# Side-chain edits in a minibinder against a substrate-binding protein

An arginine on a loop marks this site, its positive charge lying close to helices that carry both hydrophobic and acidic side chains. It belongs to the target, a transporter substrate-binding domain-containing protein from Alphaproteobacteria. All structures and outcomes here came from a prediction model, and real binding may differ.

Target sequence: MRNLFSLAIVIALMSVPATKASERLKLATLDWPPYVMSDGSGPNTDTVREVFARAGVDVEIEVFPWNRAIRLAAEDPQWIGVYPEYYSEDIDAEKKGRRCLFSRSFGTSPVGFLKRKDSRFSWSAHHDLSRYVIGVVRGYVNEDLLDQMILTGEVTAELAENDFENILKVAARRSDAIVIDKHVYQYLTENLELIAKVADQLEFDEKLLVEHGLHVCFENTEAGRSARDLFDRSLSEMLSGNGRTSPASEKSDASSDG

Starting binder: SFTEEDFDRLLDASEALAEKGDKGPLKEFIDDALNEDSPKDLVDKIEALHAVFGDEFWEELDDEDREKIKEAFDEAEKSGVKFLDPALYAKLRQ

Structure prediction before any mutation:
């Protein structure tokens, strides 16, 4: 006796309109206020969520220590990427690196040096930095030439596990200056009492190191490439829509005053 | 009050854990923090521990320690202390 109803059962299952559970991409991030808060909220998260939502994709966000976040994004296929990341050719899988399929920039970050007020730290060119111990966060991209000089030993680095520890290290004279985003330092000074206590001893150096874009770093896989391409298309549409709302008075004011 | 010696010890504990997996200095710092008489001083040290170690320092606490910490945060809140990490205090309150 043959079971010919197996085809009918398969057809009936295939004929059910599938409201599949919505596919959800998982992104790792860090506690990096004011950009990303300790609960994963914040303007960088809002932007990343909005860009994916316009493409019909929900994202799940989870905060980790940075080195875990980048490892998850690089090595665990359940995690499609990590944000926010600074661009570097050395980690760009489409250039010299292996780890990261970079999105288009969705934000900016002014990066410079924090130093003690009584420090003799002063620089005008990268070679000046070789005279100092520079505090950097483990696993951060800083700036390509500085990172190369650290890698070769031309600049001596003092490693920290996060921005909070990096600030404490320069205050404790374990480095001469540290690399940090200006808004992160301002936020920590205004919101963490321990940082506020040392802030009177510290000042931001006048010369910025770099003005970075902020990117999603997608996993170097087929899935990561598809997610990056989707993100970039949606972001481009978002930016084009925002550009179409430019006020005529703003353009008129720039033309007539300038 | 959080002294310069306190954050040298905190930084040394972080380095010991990161480089050697040695939790001894961290446990010692936590024990000393829990002996603070001032709720404000305990809160300051706990916020610093959380800022440096994230959730990992919670693994070094038992229920009695967590209750003592929660009581200190409750007292500091009544005194008008503004907490710097709402997620930390929310975790303490369940």
């Amino acid at each position: 006796m043959r079971n010919l109803f197996s085809l009918a059962i398969v057809i009936a299952l295939m004929s059910v309109p599938a409201t599949k559970a919505s596919e959800r991409l998982k992104l790792a991030t860090l506690d990096w206020p004011p950009y990303v808060m300790s609960d994963g909220s914040g303007p960088n998260t809002d932007t990343v969520r909005e860009v994916f939502a316009r493409a019909g994709v929900d994202v799940e966000i989870e905060v980790f220590p940075w080195n875990r976040a980048i490892r998850l994004a690089a090595e665990d296929p359940q995690w499609i990427g990590v944000y926010p990341e600074y661009y570097s050719e050395d980690i760009d899988a489409e250039k010299k690196g292996r780890r990261c399929l970079f999105s288009r920039s969705f934000g900016t970050s002014p990066v410079g040096f924090l130093k003690r007020k009584d420090s003799r730290f002063s620089w005008s060119a990268h070679h000046d930095l070789s005279r100092y111990v520079i505090g950097v966060v483990r696993g951060y991209v800083n700036e390509d030439l500085l990172d190369q000089m650290i890698l070769t030993g031309e600049v001596t680095a003092e490693l920290a596990e996060n921005d909070f520890e990096n600030i404490l290290k320069v205050a404790a004279r374990r480095s001469d200056a540290i690399v940090i985003d200006k808004h992160v330092y301002q936020y920590l000074t205004e919101n963490l009492e321990l940082i506020a206590k040392v802030a009177d001893q510290l000042e931001f150096d006048e010369k910025l190191l770099v003005e970075h874009g902020l990117h999603v770093c997608f996993e170097n896989t087929e899935a990561g490439r598809s997610a990056r391409d989707l993100f970039d298309r949606s972001l481009s549409e978002m930016l084009s829509g925002n550009g179409r709302t430019s006020p005529a008075s703003e353009k008129s004011d720039a033309s007539s005053d300038g | 009050s959080f002294t310069e010696e306190d954050f040298d010890r905190l930084l040394d504990a972080s380095e010991a854990l990161a480089e050697k997996g040695d939790k001894g200095p961290l446990k010692e710092f936590i024990d000393d923090a829990l002996n603070e008489d001032s709720p404000k001083d305990l809160v300051d040290k706990i916020e610093a521990l959380h800022a440096v170690f994230g959730d990992e320092f919670w693994e070094e606490l038992d229920d009695e320690d967590r209750e003592k910490i929660k009581e200190a945060f409750d007292e500091a809140e009544k005194s008008g202390v503004k907490f710097l990490d709402p997620a930390l205090y929310a975790k303490l309150r369940q």

The 94-residue binder met the site mainly through its first and third helices, so residue numbers above 94 always denote the target. Each variant was compared with the parent, the best design up to that point.

## 1. Positions 12 and 48

Glutamate in place of Asp12, with histidine in place of Ala48, gave a far poorer predicted binder. Asp12 had formed a salt bridge with target Arg174, while Ala48 had only grazed Phe164 and Leu194. The variant had no reliable pose, and neither edit could be blamed separately.

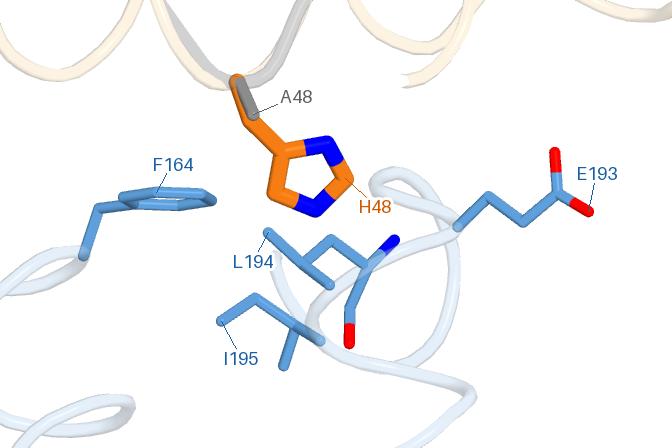
Histidine (orange) in place of Ala48 (gray), laid onto the parent's pose near target Phe164, Glu193, Leu194 and Ile195 (blue). These views use one predicted model apiece and draw its polar contacts as dashes; the text goes by what most predictions agree on, which may be fewer bonds.

## 2. Position 2

With glutamate in place of Phe2, the modelled interface deteriorated severely. The ring had rested against target Leu194, and no dependable pose remained without it. A carboxylate was presumably a poor partner for that hydrophobic side chain.

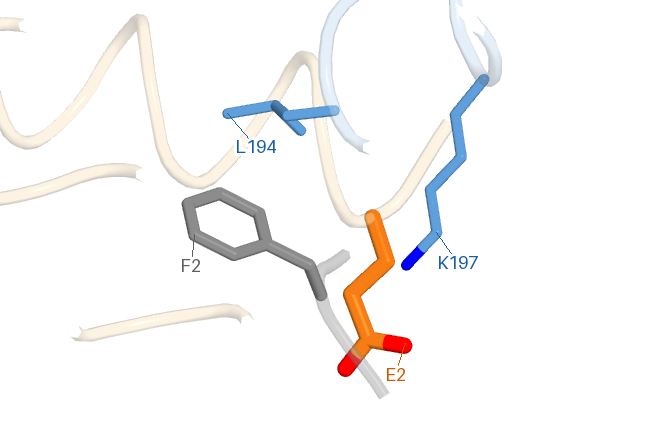
Glutamate in place of Phe2, laid onto the parent's pose beside target Leu194 and Lys197.

## 3. Positions 10 and 14

Phenylalanine in place of Leu10 and arginine in place of Ser14 were together predicted to be strongly deleterious. Leu10 had scarcely reached target Leu168, and Ser14 had hydrogen-bonded to Glu165. The model could not place the variant with confidence; either larger side chain might have crowded the interface.

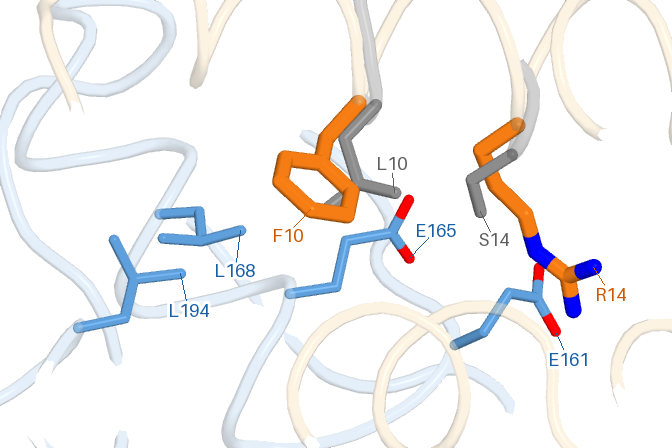
Phenylalanine in place of Leu10 and arginine in place of Ser14, with target Glu161, Glu165, Leu168 and Leu194.

## 4. Position 48

Valine in place of Ala48 made a much poorer predicted binder. Alanine had lightly touched target Phe164 and Leu194, seemingly suitable neighbours for valine, yet no reliable pose emerged. The contacts did not explain this.

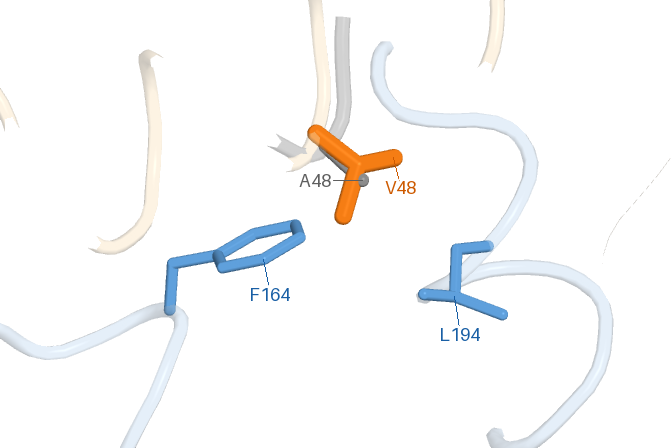
Valine in place of Ala48, with target Phe164 and Leu194.

## 5. Position 2

Tyrosine in place of Phe2 was predicted to be highly deleterious. The binder lost its defined placement, although the ring that had met target Leu194 gained only a hydroxyl. Taken with the glutamate result, this suggested little tolerance for polarity here.

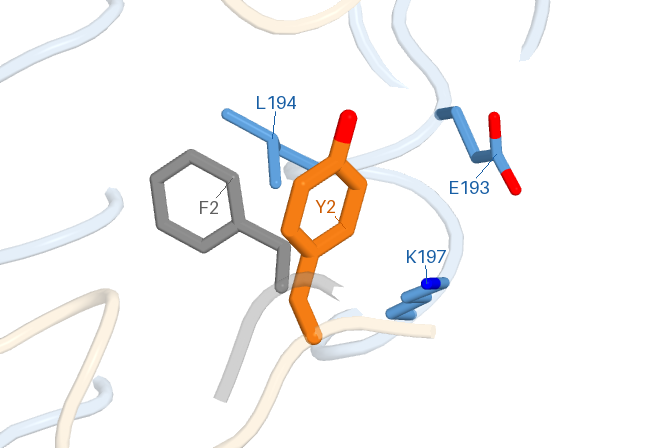
Tyrosine in place of Phe2, laid onto the parent's pose near target Glu193, Leu194 and Lys197.

## 6. Position 4

The binder received arginine in place of Glu4, and the modelled interface deteriorated. Glutamate had made no lasting target contact, whereas arginine lay against Ala172 and hydrogen-bonded to its backbone. Elsewhere, binder Asp85 lost its hydrogen bond to target Ser38, which may have offset the gain.

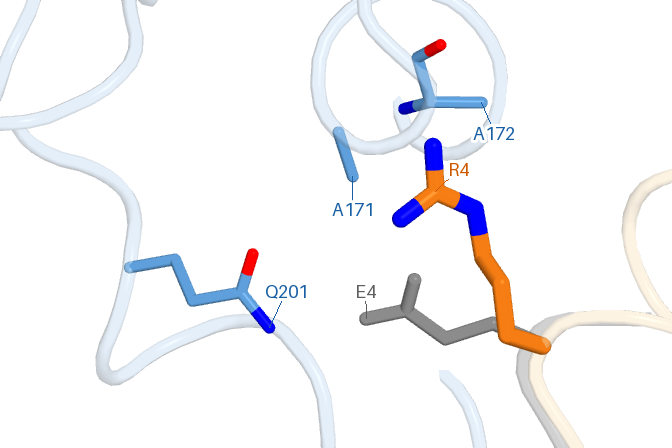
Arginine in place of Glu4, with target Ala171, Ala172 and Gln201.

## 7. Positions 35 and 84

Proline in place of Asn35, with phenylalanine in place of Leu84, produced a better predicted binder. Loop position 35 made no persistent target contact before or after. Leu84, also in a loop, had met target Asn191, Leu192 and Glu193; phenylalanine exchanged Glu193 for Tyr187 and Leu188, more natural partners for an aromatic ring. Binder Glu15 also gained packing against Lys169. This variant could not separate the edits, and both passed into the new parent.

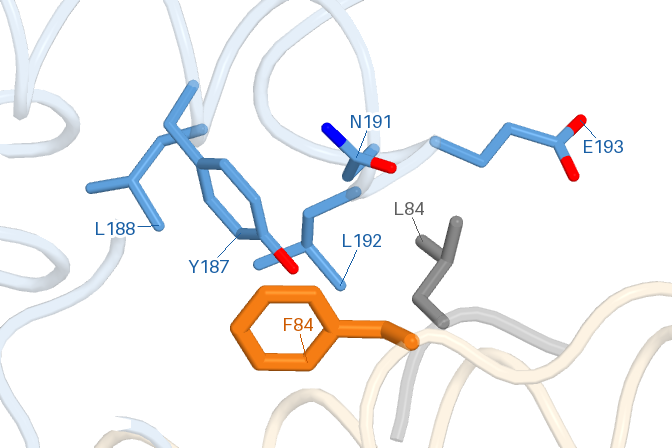
Phenylalanine in place of Leu84, with target Tyr187, Leu188, Asn191, Leu192 and Glu193.

## 8. Position 48

In this parent, valine in place of Ala48 was predicted to be neutral. A glancing contact with target Leu194 became real packing, but binder Glu15 no longer packed against Lys169. The two effects may have cancelled, and alanine was retained.

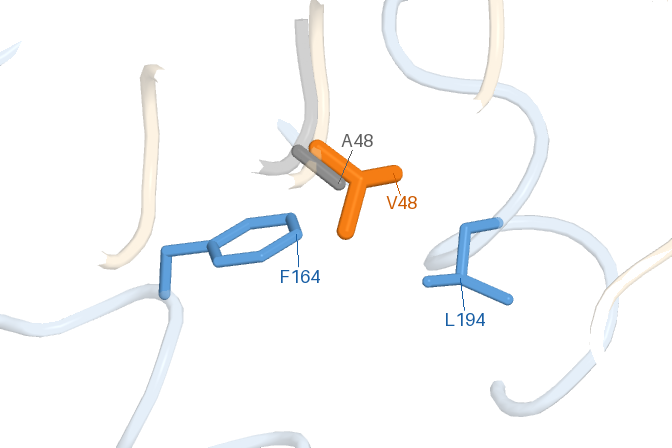
Valine in place of Ala48, beside target Phe164 and Leu194.

## 9. Position 7

With valine in place of Phe7, the modelled interface improved. The ring had lain against target Leu194 and Val198, whereas valine met Leu168. Binder Asp44 gained packing against Glu193, while Glu15 and Ala18 lost theirs against Lys169 and Glu161, respectively. The smaller side chain perhaps let the helices settle more comfortably, and it was carried forward.

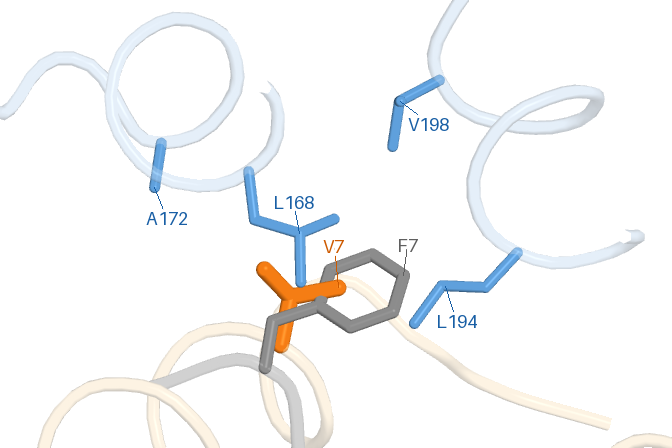
Valine in place of Phe7, with target Leu168, Ala172, Leu194 and Val198.

## 10. Position 11

Tyrosine in place of Leu11 yielded a far poorer predicted binder. Leucine had nestled among target Leu168, Lys169 and Arg174, whose long side chains offer hydrocarbon surface even when their tips are charged. Tyrosine left no trustworthy pose, suggesting a close fit to leucine's shape and nonpolar character.

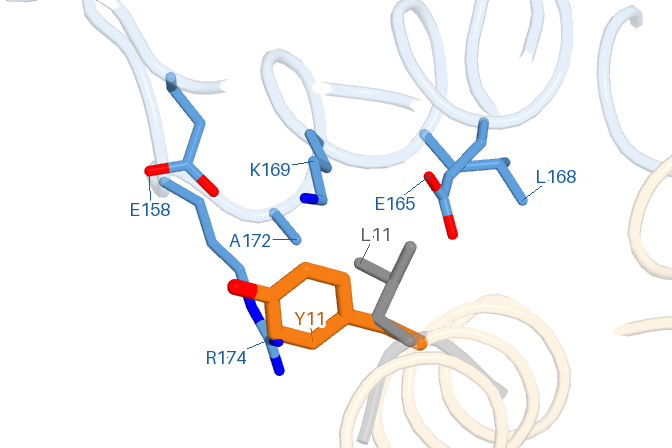
Tyrosine in place of Leu11, laid onto the parent's pose near target Glu165, Leu168, Lys169 and Arg174.

## 11. Position 14

Glutamate in place of Ser14 was predicted to be deleterious. Serine's hydrogen bond to target Glu165 gave way to packing that put a negative charge near both Glu161 and Glu165, where a small neutral side chain probably fitted more easily. Binder Ala48 also lost its packing against Leu194, although Glu15 escaped the like charge of Glu158.

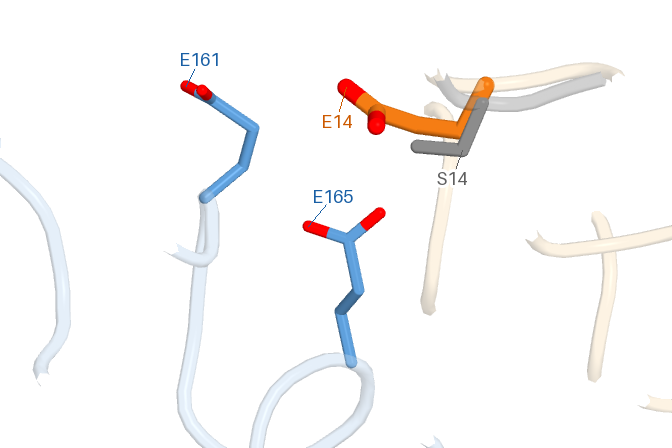
Glutamate in place of Ser14, with target Glu161 and Glu165.

## 12. Positions 10 and 11

Given methionine in place of Leu10 and serine in place of Leu11, the modelled interface deteriorated sharply. The pose shifted, taking position 10 from a faint contact with target Leu194 onto Ala172. Serine left leucine's partners to touch Ala172 and Arg173 and hydrogen-bond to the Ala171 backbone. Binder Asp8 lost its salt bridge to Arg174, and binder Ala87 parted from target Ser38. Losing Leu11 was a plausible cause, though the edits were not separated.

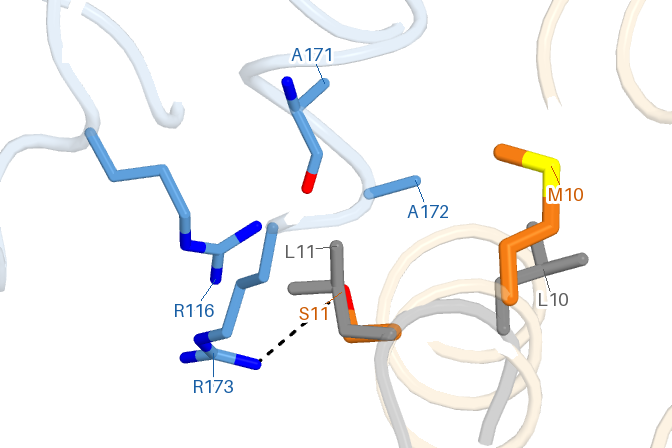
Methionine in place of Leu10 and serine in place of Leu11, with the parent laid onto the new pose near target Arg116, Ala171, Ala172 and Arg173.

## 13. Positions 11 and 84

Tyrosine in place of Leu11, combined with lysine in place of Phe84, was predicted to be severely deleterious. The edits disturbed the hydrophobic contacts around target Leu168 and Leu188, and no convincing pose was found. Since tyrosine alone had done as much, lysine's effect remained unknown.

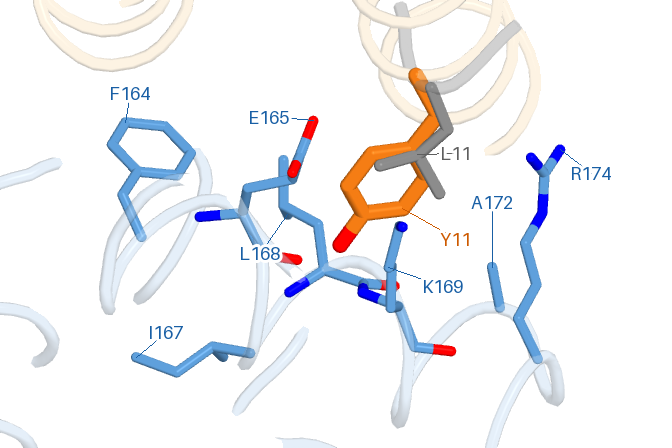
Tyrosine in place of Leu11, laid onto the parent's pose near target Phe164, Leu168, Lys169 and Arg174.

## 14. Position 11

Histidine in place of Leu11 gave a much poorer predicted binder. The binder adopted a different pose, with histidine lying against target Arg173 and hydrogen-bonding to it, away from Leu168, Lys169 and Arg174. Like tyrosine and serine, it apparently could not reproduce leucine's nonpolar fit.

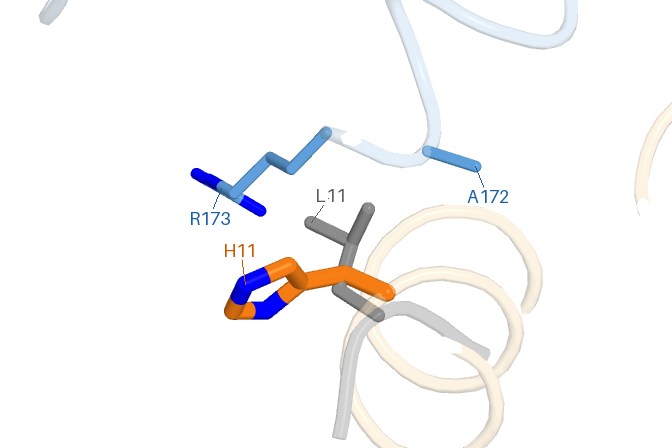
Histidine in place of Leu11, with the parent laid onto the new pose beside target Ala172 and Arg173.

## 15. Position 8

Arginine in place of Asp8 was predicted to be deleterious. The salt bridge with target Arg174 dwindled to a marginal contact, as might be expected between two positive side chains. New packing of binder Phe84 against Phe164 evidently did not compensate.

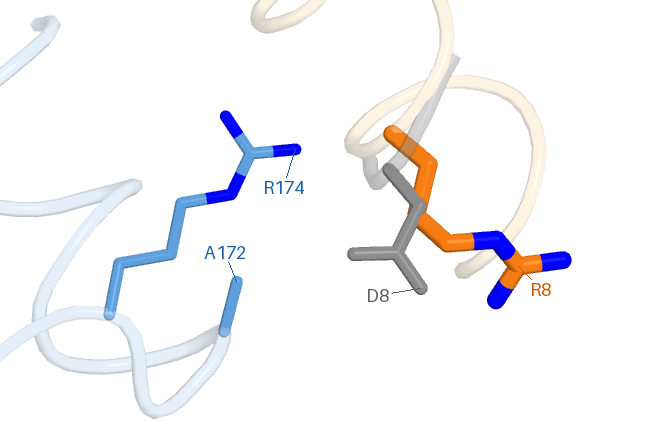
Arginine in place of Asp8, with target Ala172 and Arg174.

## 16. Position 84

With leucine in place of Phe84, the modelled interface deteriorated. Leucine kept target Asn191 and Leu192 but no longer reached Tyr187 or Leu188. Binder Asp44 and Ala48 lost packing against Glu193 and Leu194, respectively, while Glu15 regained it against Lys169. Because Pro35 stayed, this reversal isolated a benefit of phenylalanine, probably its broader reach.

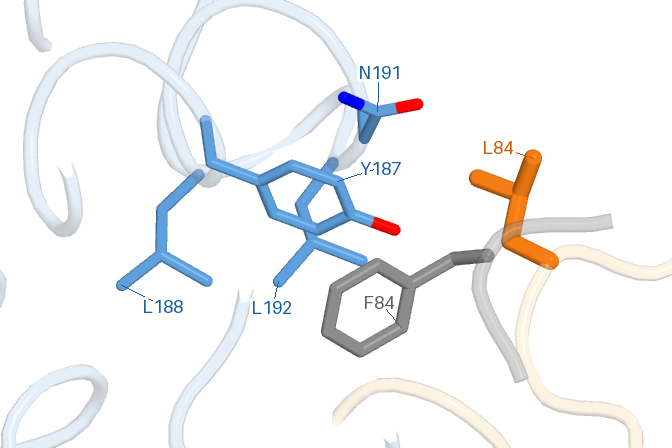
Leucine in place of Phe84, with target Tyr187, Leu188, Asn191 and Leu192.

## 17. Position 48

Valine in place of Ala48, now alongside Val7, made a better predicted binder and was kept. Alanine already packed against target Phe164 and Leu194 in this parent, and valine held the same partners, while binder Val7 lost contact with Leu168. Valine may have filled the space more fully. Its differing outcomes across parents suggested that the fit depended on surrounding residues, including position 7.

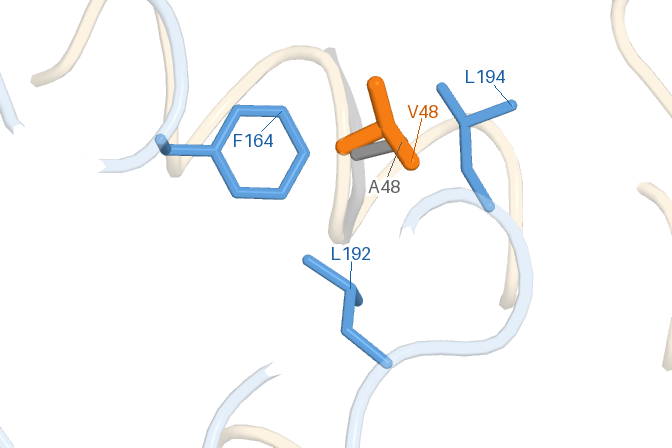
Valine in place of Ala48, with target Phe164, Leu192 and Leu194.

## What the predictions favored

The best design carried Val7, Pro35, Val48 and Phe84. It was a far better predicted binder than the starting design, with a confidently modelled interface.

Final binder: SFTEEDVDRLLDASEALAEKGDKGPLKEFIDDALPEDSPKDLVDKIEVLHAVFGDEFWEELDDEDREKIKEAFDEAEKSGVKFFDPALYAKLRQ

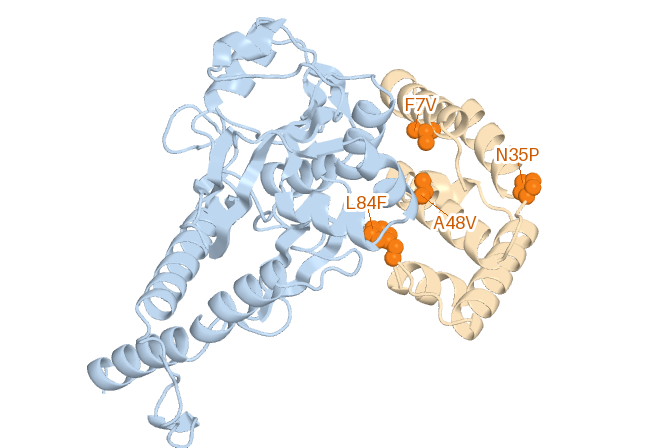
The final complex, with the target pale blue, the binder pale orange and side chains differing from the start as orange spheres.

The predictions favored closely fitted hydrophobic side chains: leucine at binder position 11 against target Leu168, Lys169 and Arg174, and phenylalanine at 84 against Tyr187, Leu188, Asn191 and Leu192. Around target Leu194 they favored phenylalanine at 2, valine at 7 and, once the other retained edits were present, valine at 48. Binder Ala51 and Val52 covered Phe164 and made backbone hydrogen bonds to Asn162, but were never varied, and Pro35 was never tested alone.

The polar contacts paired binder Asp8, Asp12 and Glu15 with target Arg174, Glu15 with Lys169, Lys40 with Glu193, and the small, neutral Ser14 with Glu165. Of these, only Asp8 and Ser14 were tested singly. The predictions argued against polar replacements at 2 and 11, arginine at 4 or 8, and a negative charge at 14, even where the replacement made a new contact of its own.